# Side-chain substitutions in a minibinder against a protein tyrosine phosphatase

Target, a protein tyrosine phosphatase from Alcaligenaceae: MGTKVLFVSMGGLCRAPGAAGVLRHMLQEADLSDTISADSAATHNYHLGDAPDGRVQFVCRRRGYDLSDMQVRQITLEDFRDYDVILAMDWENLSYMQQICPRPLHHKLMLLMRFANDYEEATVPDPFYGGLDSFNKMLDYLEDACQGVFEVVSRRTKSYQVA

Starting binder, 86 residues: MSIVPLELYRYGEEIEKNTKELNFKTVKKAMRAIEGILEENGLDDDTARVLDVDIEPDEDGSLDVSATVEKDGEEYEITLTLKKKN

Modelled complex:
Amino acid sequence: MGTKVLFVSMGGLCRAPGAAGVLRHMLQEADLSDTISADSAATHNYHLGDAPDGRVQFVCRRRGYDLSDMQVRQITLEDFRDYDVILAMDWENLSYMQQICPRPLHHKLMLLMRFANDYEEATVPDPFYGGLDSFNKMLDYLEDACQGVFEVVSRRTKSYQVA
Amino acid sequence: MSIVPLELYRYGEEIEKNTKELNFKTVKKAMRAIEGILEENGLDDDTARVLDVDIEPDEDGSLDVSATVEKDGEEYEITLTLKKKN
Repeated sequence: MGTKVLFVSMGGLCRAPGAAGVLRHMLQEADLSDTISADSAATHNYHLGDAPDGRVQFVCRRRGYDLSDMQVRQITLEDFRDYDVILAMDWENLSYMQQICPRPLHHKLMLLMRFANDYEEATVPDPFYGGLDSFNKMLDYLEDACQGVFEVVSRRTKSYQVA
Repeated sequence: MSIVPLELYRYGEEIEKNTKELNFKTVKKAMRAIEGILEENGLDDDTARVLDVDIEPDEDGSLDVSATVEKDGEEYEITLTLKKKN
């Protein structure tokens, strides 16, 4: 049983699937995909079943990230039990999850940007109403934060990888 | 499973929430600094646990940061001081 990471945003179309795509790519390059997983969920049901936003898929694909197999799903109470780390894109996502997550499991909930090395902001910018530059900016933040996540979760699996 | 970095970040977030003088950037930098020291000294693997964290801001922008970590029955205390120079 490996480490499970869940990225969460309100509608599930842009930031969360982008983050999952970035981390999945890092895990694939490190041959850790069988021991660590990265998934995406939404706090709200506005877009259930939809693919990630086409603009996100476009900028991600240009950098080698494939989101084409993802569909929006809503976060469930079972997710709070099943995932080891649950990462919010902004304060609103975090607050929402804290309201529905059982208190003993609150330790799993954090802002994604706590893992970022270069960017100092607490939240991932929401690109939805912007142009292509906004989507590339979002992805720059996601890459920075996901590198930090990768370093932490690959460290957490080192004791399971005894040859 | 090592949870040391996650434990540090959680302590930091709780302190940040309860301490008006601290902001996200400051707390993140403090926890990342402690994490780096723990990693370099082998205190961040799956046999280690974070027992306590404290962040004390001073009026002049200085910080006193401490963390207590347990590994293999031994306790270690890391303390850092960031002092603002004129």

The site includes the target's stretch from His107 to Ala122, which offers nonpolar side chains, exposed backbone and the charges of Arg114 and Glu120, along with a helix bearing Val152, Arg155 and Arg156. The binder meets it mainly through helices 1 and 2. All structures and binding effects described here are computed predictions, not measurements.

1. In the starting binder, Leu6 rests against the target's Met110, Phe115 and Val152, Arg10 hydrogen-bonds to the backbone of target His107, and Lys25 pairs with target Glu120. What does L6Y+R10T+K25I do? Result: Computed binding goes down sharply, and the mutant cannot be placed reliably on the target. Crowding by tyrosine or the loss of polar contacts could be responsible, but the substitutions cannot be judged separately.

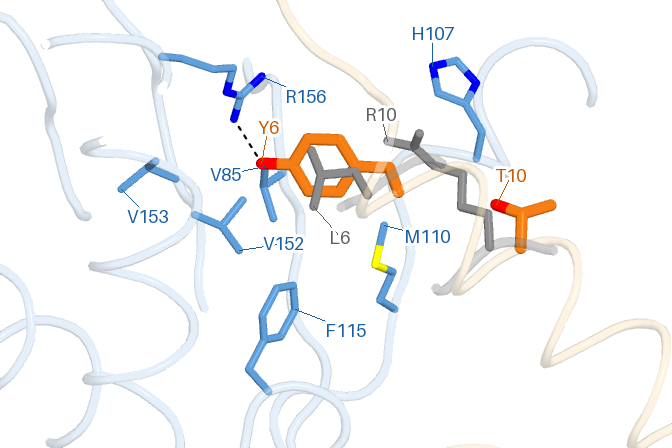
L6Y and R10T near target His107, Met110, Phe115 and Val152, with old side chains gray, new ones orange and target residues blue. Each close-up shows one of several predicted models, with close polar atoms joined by dashes; the text counts only contacts that most of the models share.

2. Binder Glu13, on helix 1, lies against target Arg114 and forms a salt bridge with it. How does E13Q fare? Result: Computed binding goes up, and this mutant becomes the running best. Gln13 hydrogen-bonds to the target's Arg114 and to the backbone of Leu109 and Leu111, while packing against Met110 and Arg114. Elsewhere, binder Arg32 gains a bond to the target's Arg114 backbone, and binder Tyr9 leaves target Met110. The likely advantage is that an amide can donate hydrogen bonds as well as accept them, whereas a carboxylate only accepts.

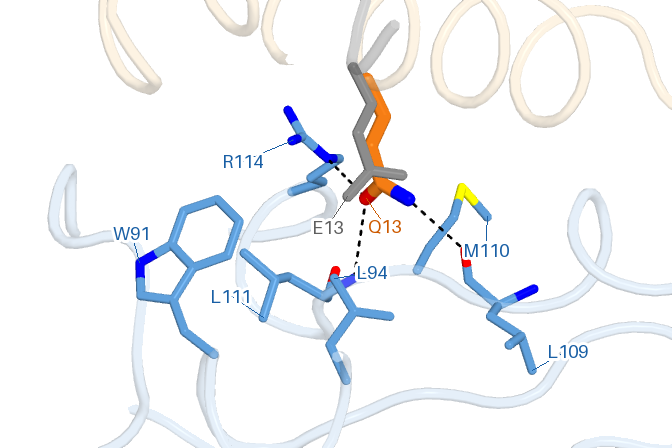
E13Q beside target Leu109, Met110, Leu111 and Arg114.

3. Binder Arg10 bonds to the target backbone at Asp84 and His107, binder Glu16 pairs with target Arg114, and binder Phe24 sits among the target's Leu111, Met113, Arg114, Glu121 and Ala122. What follows from R10Q+E16L+F24L? Result: Computed binding falls far below the running best, with no dependable docked structure. Losing a salt bridge and an aromatic ring together may be costly, and Gln10 may contribute too.

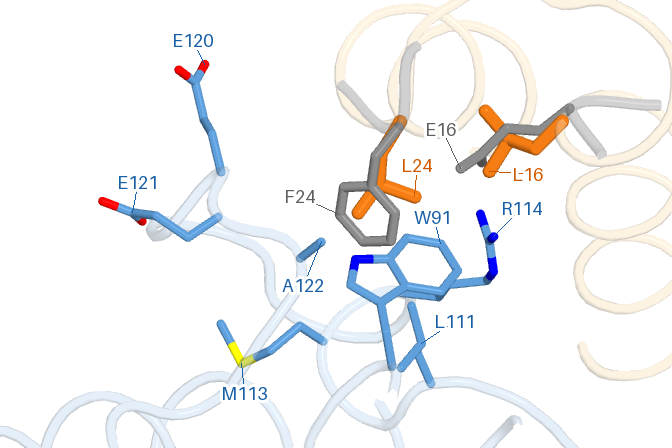
F24L and E16L laid onto the earlier design's pose, near target Leu111, Met113, Arg114 and Ala122.

4. On binder helix 2, Lys25 pairs with target Glu120, Lys28 bonds to the target backbone at Met113, Ala116 and Tyr119, and Glu39 pairs with target Arg155. What happens with K25L+K28D+E39W? Result: Computed binding drops steeply, and no clear binding mode emerges. Aspartate cannot donate hydrogen bonds to backbone carbonyls, and neither leucine nor tryptophan can form a salt bridge, so each substitution is a plausible cause.

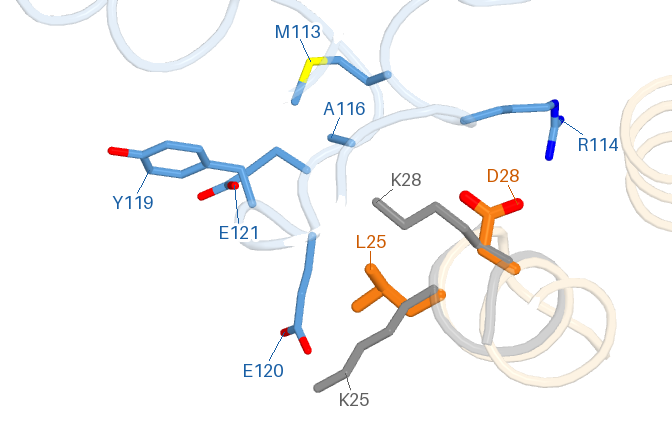
K28D and K25L laid onto the earlier design's pose, near target Met113, Ala116, Tyr119 and Glu120.

5. Binder Tyr9 leans on target Phe115, binder Arg10 lies along target His107 and Met110, and binder Lys29 pairs with target Glu120. How does Y9D+R10I+K29F compare? Result: Computed binding goes far down, leaving the binder's position uncertain. Putting a charge beside a nonpolar ring may be part of the cost, as may removing the lysine's salt bridge.

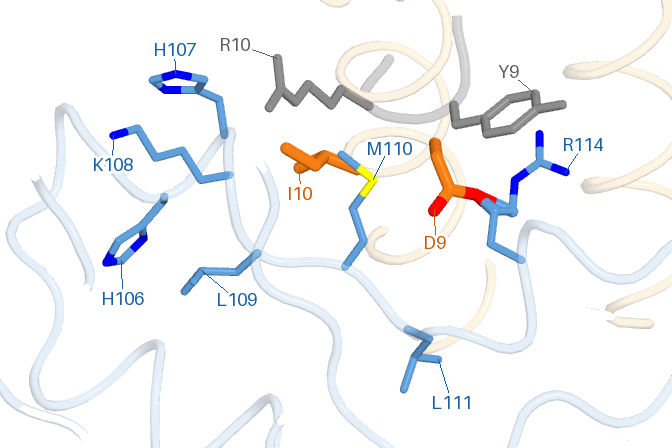
R10I and Y9D near target His107, Leu109, Met110 and Arg114.

6. What does K29Q do alone, at the helix 2 lysine that forms a salt bridge with target Glu120? Result: Computed binding goes down. Gln29 makes no lasting contact with the target, although binder Tyr9 now reaches target Arg114. A neutral amide presumably cannot replace the attraction between opposite charges.

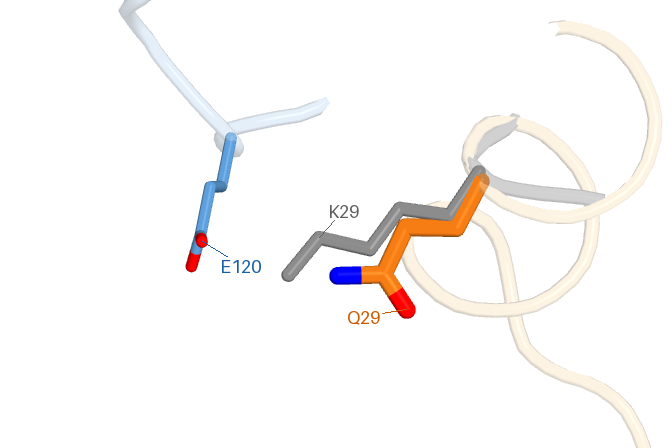
K29Q with target Glu120.

7. Binder Glu16, on helix 1, forms a salt bridge with target Arg114. What is the effect of E16Q? Result: Computed binding declines. Gln16 still meets that arginine, but through a hydrogen bond. Unlike Gln13, it gains no bonds to the target backbone, which probably leaves the lost charge uncompensated.

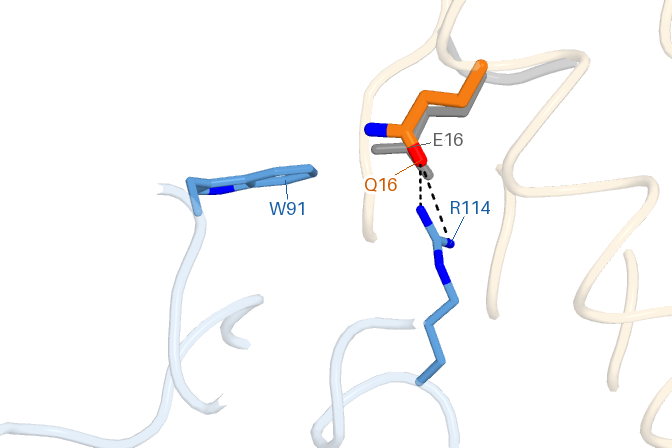
E16Q near target Trp91 and Arg114.

8. Binder Gln13 bonds to the target's Arg114 and to the backbone of Leu109 and Leu111. How does Q13K fare? Result: There is a large fall in computed binding, and no trustworthy model of the complex. Lysine cannot accept hydrogen bonds and would bring a positive charge next to the arginine; either could explain the loss.

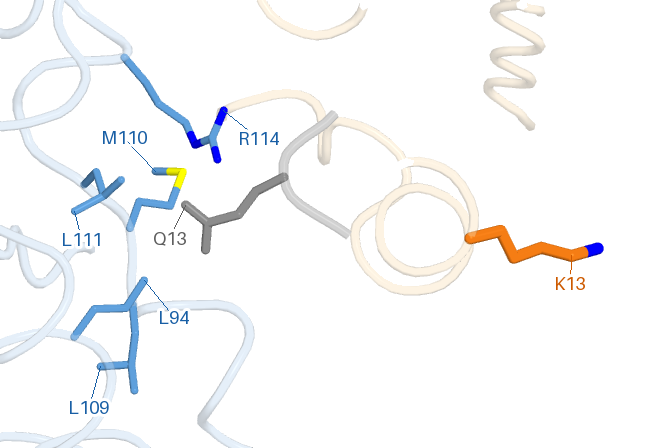
Q13K laid onto the earlier design's pose, near target Leu109, Leu111 and Arg114.

9. Binder Val27, on helix 2, only grazes target Arg114. What does V27Q do? Result: Computed binding goes down sharply, and the mutant finds no convincing placement. The interface contacts do not explain this. Valine might support the binder's own fold, but that is conjecture.

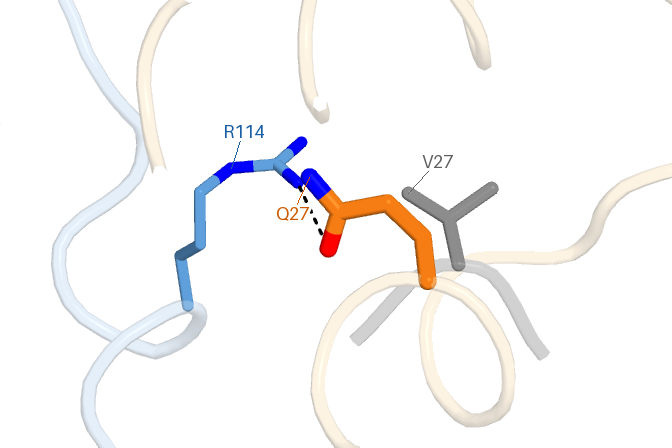
V27Q with target Arg114.

10. Along binder helix 1, Pro5 touches target Val152, Gln13 bonds to the target's strand at Leu109 and Leu111, and Glu16 pairs with target Arg114. What comes of P5V+Q13N+E16Y? Result: Computed binding is much lower, and the new contacts cannot be assigned. Asparagine may be too short to bridge as glutamine does, though the missing proline and salt bridge are also candidates.

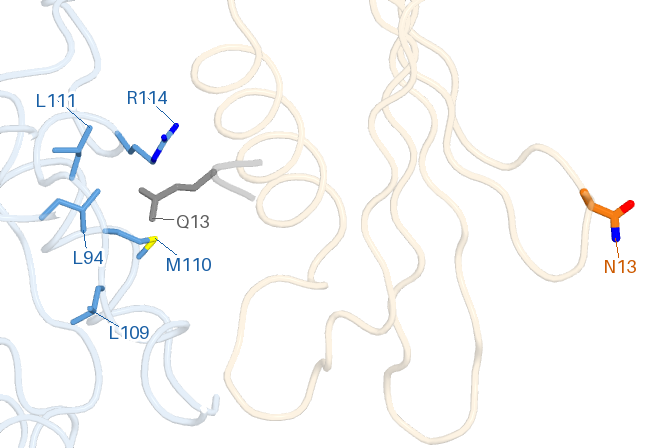
Q13N laid onto the earlier design's pose, near target Leu109, Met110, Leu111 and Arg114.

11. Binder Phe24, on helix 2, nestles among the target's Leu111, Met113, Arg114, Glu121 and Ala122. What does F24L do by itself? Result: Computed binding drops a long way, with no reliable bound arrangement. Leucine is also nonpolar, so the ring's size and flat shape probably matter. This substitution alone could account for the fall in mutant 3.

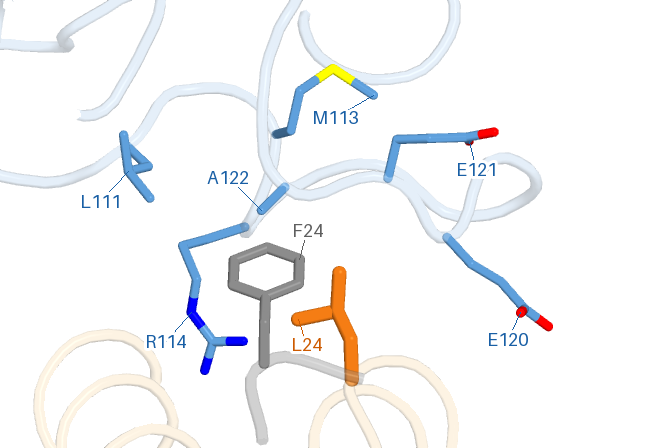
F24L among target Leu111, Met113, Arg114, Glu121 and Ala122.

12. What happens when Q13F puts an aromatic ring where the binder's amide bonds to target Leu109, Leu111 and Arg114? Result: Computed binding goes down greatly. Phe13 packs against the target's Trp91, Leu94 and Arg114, and binder Tyr9 also meets that arginine, but the hydrogen bonds at position 13 are gone. The new packing apparently cannot make up for them.

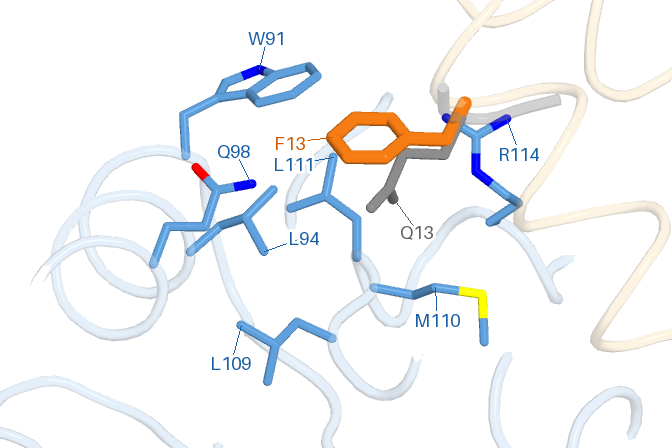
Q13F near target Trp91, Leu94, Leu109, Leu111 and Arg114.

13. Binder Glu16 is a charge partner of target Arg114. How does E16W compare with the running best? Result: Computed binding falls heavily, and the model leaves the docking unresolved. Tryptophan removes the charge, as glutamine does, and its bulk may add a poor fit.

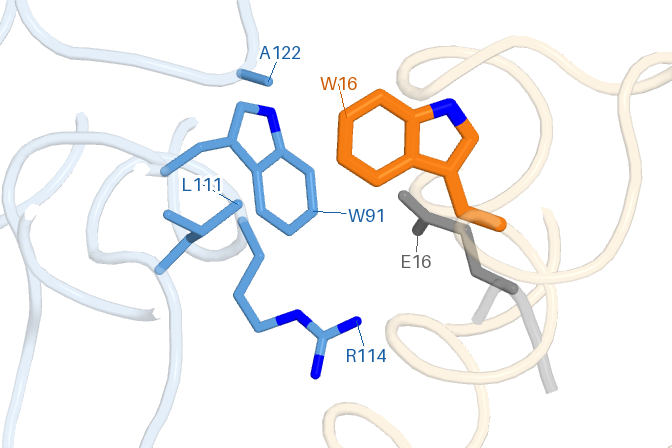
E16W near target Trp91, Leu111, Arg114 and Ala122.

14. Binder Met1 brushes target Thr3, binder Tyr9 rests on target Phe115, and binder Lys29 pairs with target Glu120. What is the effect of M1F+Y9E+K29M? Result: Computed binding goes far down, without a well-defined complex. Like mutant 5, this one makes position 9 acidic and position 29 uncharged, which suggests a shared cause without isolating it.

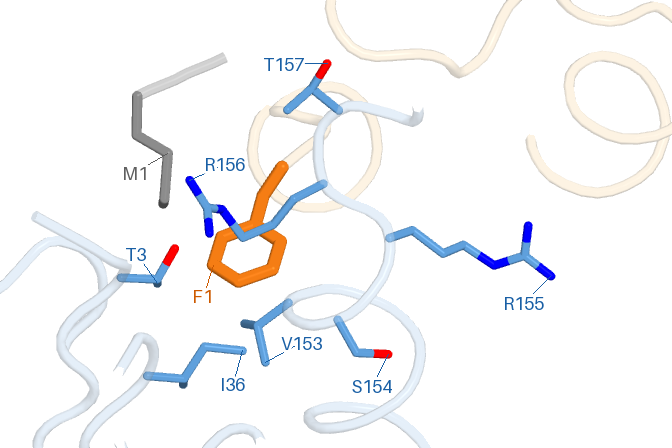
M1F laid onto the earlier design's pose, near target Thr3, Val153 and Arg156.

15. Binder Lys28 lies against target Arg114 and bonds to the target backbone at Met113, Ala116 and Tyr119. What does K28R do? Result: Computed binding goes down. Arg28 keeps the packing and the bond to Ala116, but loses those to Met113 and Tyr119. Lysine's compact ammonium group seems to fit this cluster of carbonyls better than a broad, flat guanidinium.

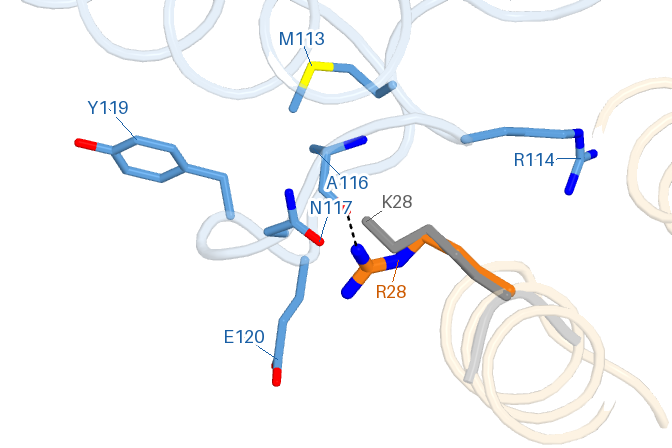
K28R with target Met113, Arg114, Ala116 and Tyr119.

16. Binder Arg32, on helix 2, hydrogen-bonds to the target's Asn117 and to the backbone of Arg114, Phe115 and Ala116. How does R32K fare? Result: Computed binding rises, and R32K joins E13Q in the running best. Lys32 keeps the bonds to Asn117 and the Phe115 backbone, gives up the others, and packs against Phe115. That packing may outweigh the lost bonds, so more hydrogen bonds need not mean a better fit.

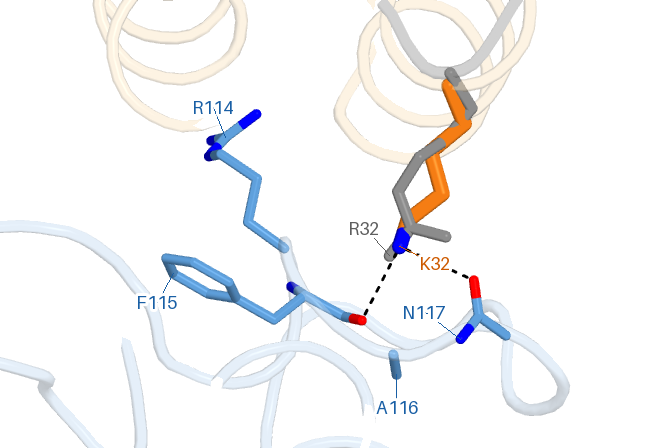
R32K with target Arg114, Phe115, Ala116 and Asn117.

17. Binder Arg10 bonds to the target backbone at Asp84 and His107 and lies against target His107 and Met110. What follows from R10A? Result: Computed binding holds about level, and the running best keeps Arg10. Ala10 retains only the packing against His107. The arginine's other contacts seem to add little overall, perhaps because immobilizing a long side chain and stripping away its water offsets them.

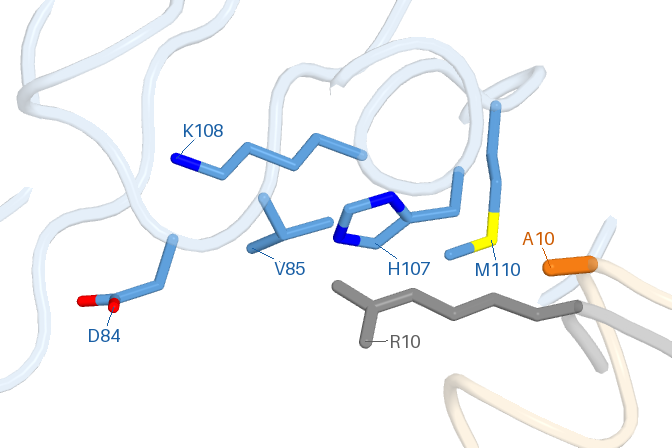
R10A near target Asp84, His107 and Met110.

18. Binder Ile3, in the opening loop, rests on target Val152 and Arg156, binder Arg10 contacts target Asp84, His107 and Met110, and binder Glu39 now only skims target Arg155. What does I3N+R10A+E39I do? Result: Computed binding goes up, making this mutant the running best. Asn3 hydrogen-bonds to the backbone of target Val152, Ala10 touches target His107, and Ile39 packs against target Arg155, while binder Asp46 loses a hydrogen bond to target Ser159. Since R10A alone changes little, the gain probably involves Asn3, Ile39 or both, though neither is tested separately.

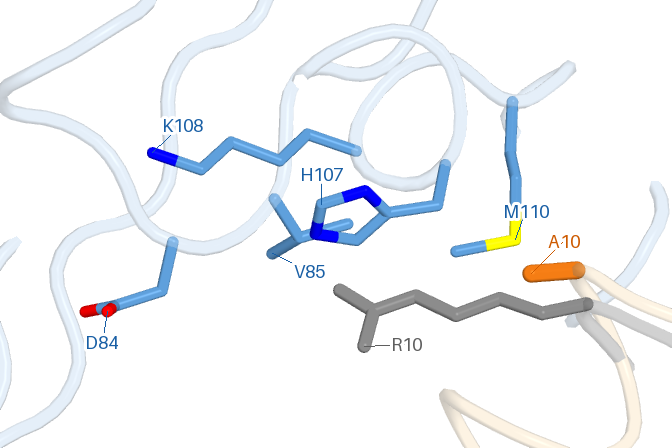
R10A, as part of this mutant, near target Asp84, Val85, His107 and Met110.

Mutant 18 is the best design overall. It carries I3N+R10A+E13Q+R32K+E39I, its interface is predicted with confidence, and its computed binding is far above that of the starting binder.

Final binder: MSNVPLELYAYGQEIEKNTKELNFKTVKKAMKAIEGILIENGLDDDTARVLDVDIEPDEDGSLDVSATVEKDGEEYEITLTLKKKN

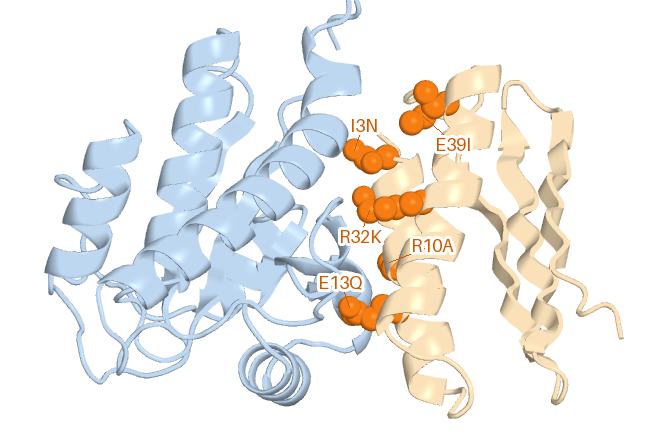
The whole final complex, with the target pale blue, the binder pale orange and the side chains that differ from the start as orange spheres.

Against this target, the predictions favor a binder that surrounds target Arg114 and satisfies the exposed backbone nearby. On binder helix 1, that means glutamine at 13 to bond with the target's strand and glutamate at 16 to pair with the arginine. On helix 2, it means phenylalanine at 24 for packing, lysine at 28 for the backbone carbonyls, a positive charge at 29 for target Glu120, and lysine over arginine at 32, beside target Phe115.

Alanine suffices at binder position 10, while Asn3 and Ile39 are favored only as part of a combination. The binder's Pro5, Leu6 and Tyr9 cover the nonpolar surface around target Phe115 and Val152, and its Lys25 pairs with target Glu120. These are changed only in groups, so their individual worth is unknown.

The predictions disfavor lysine or phenylalanine at 13, removing the charge at 16 or 29, and glutamine in place of Val27. They also warn against assuming that similar side chains are interchangeable, since both F24L and K28R lower computed binding.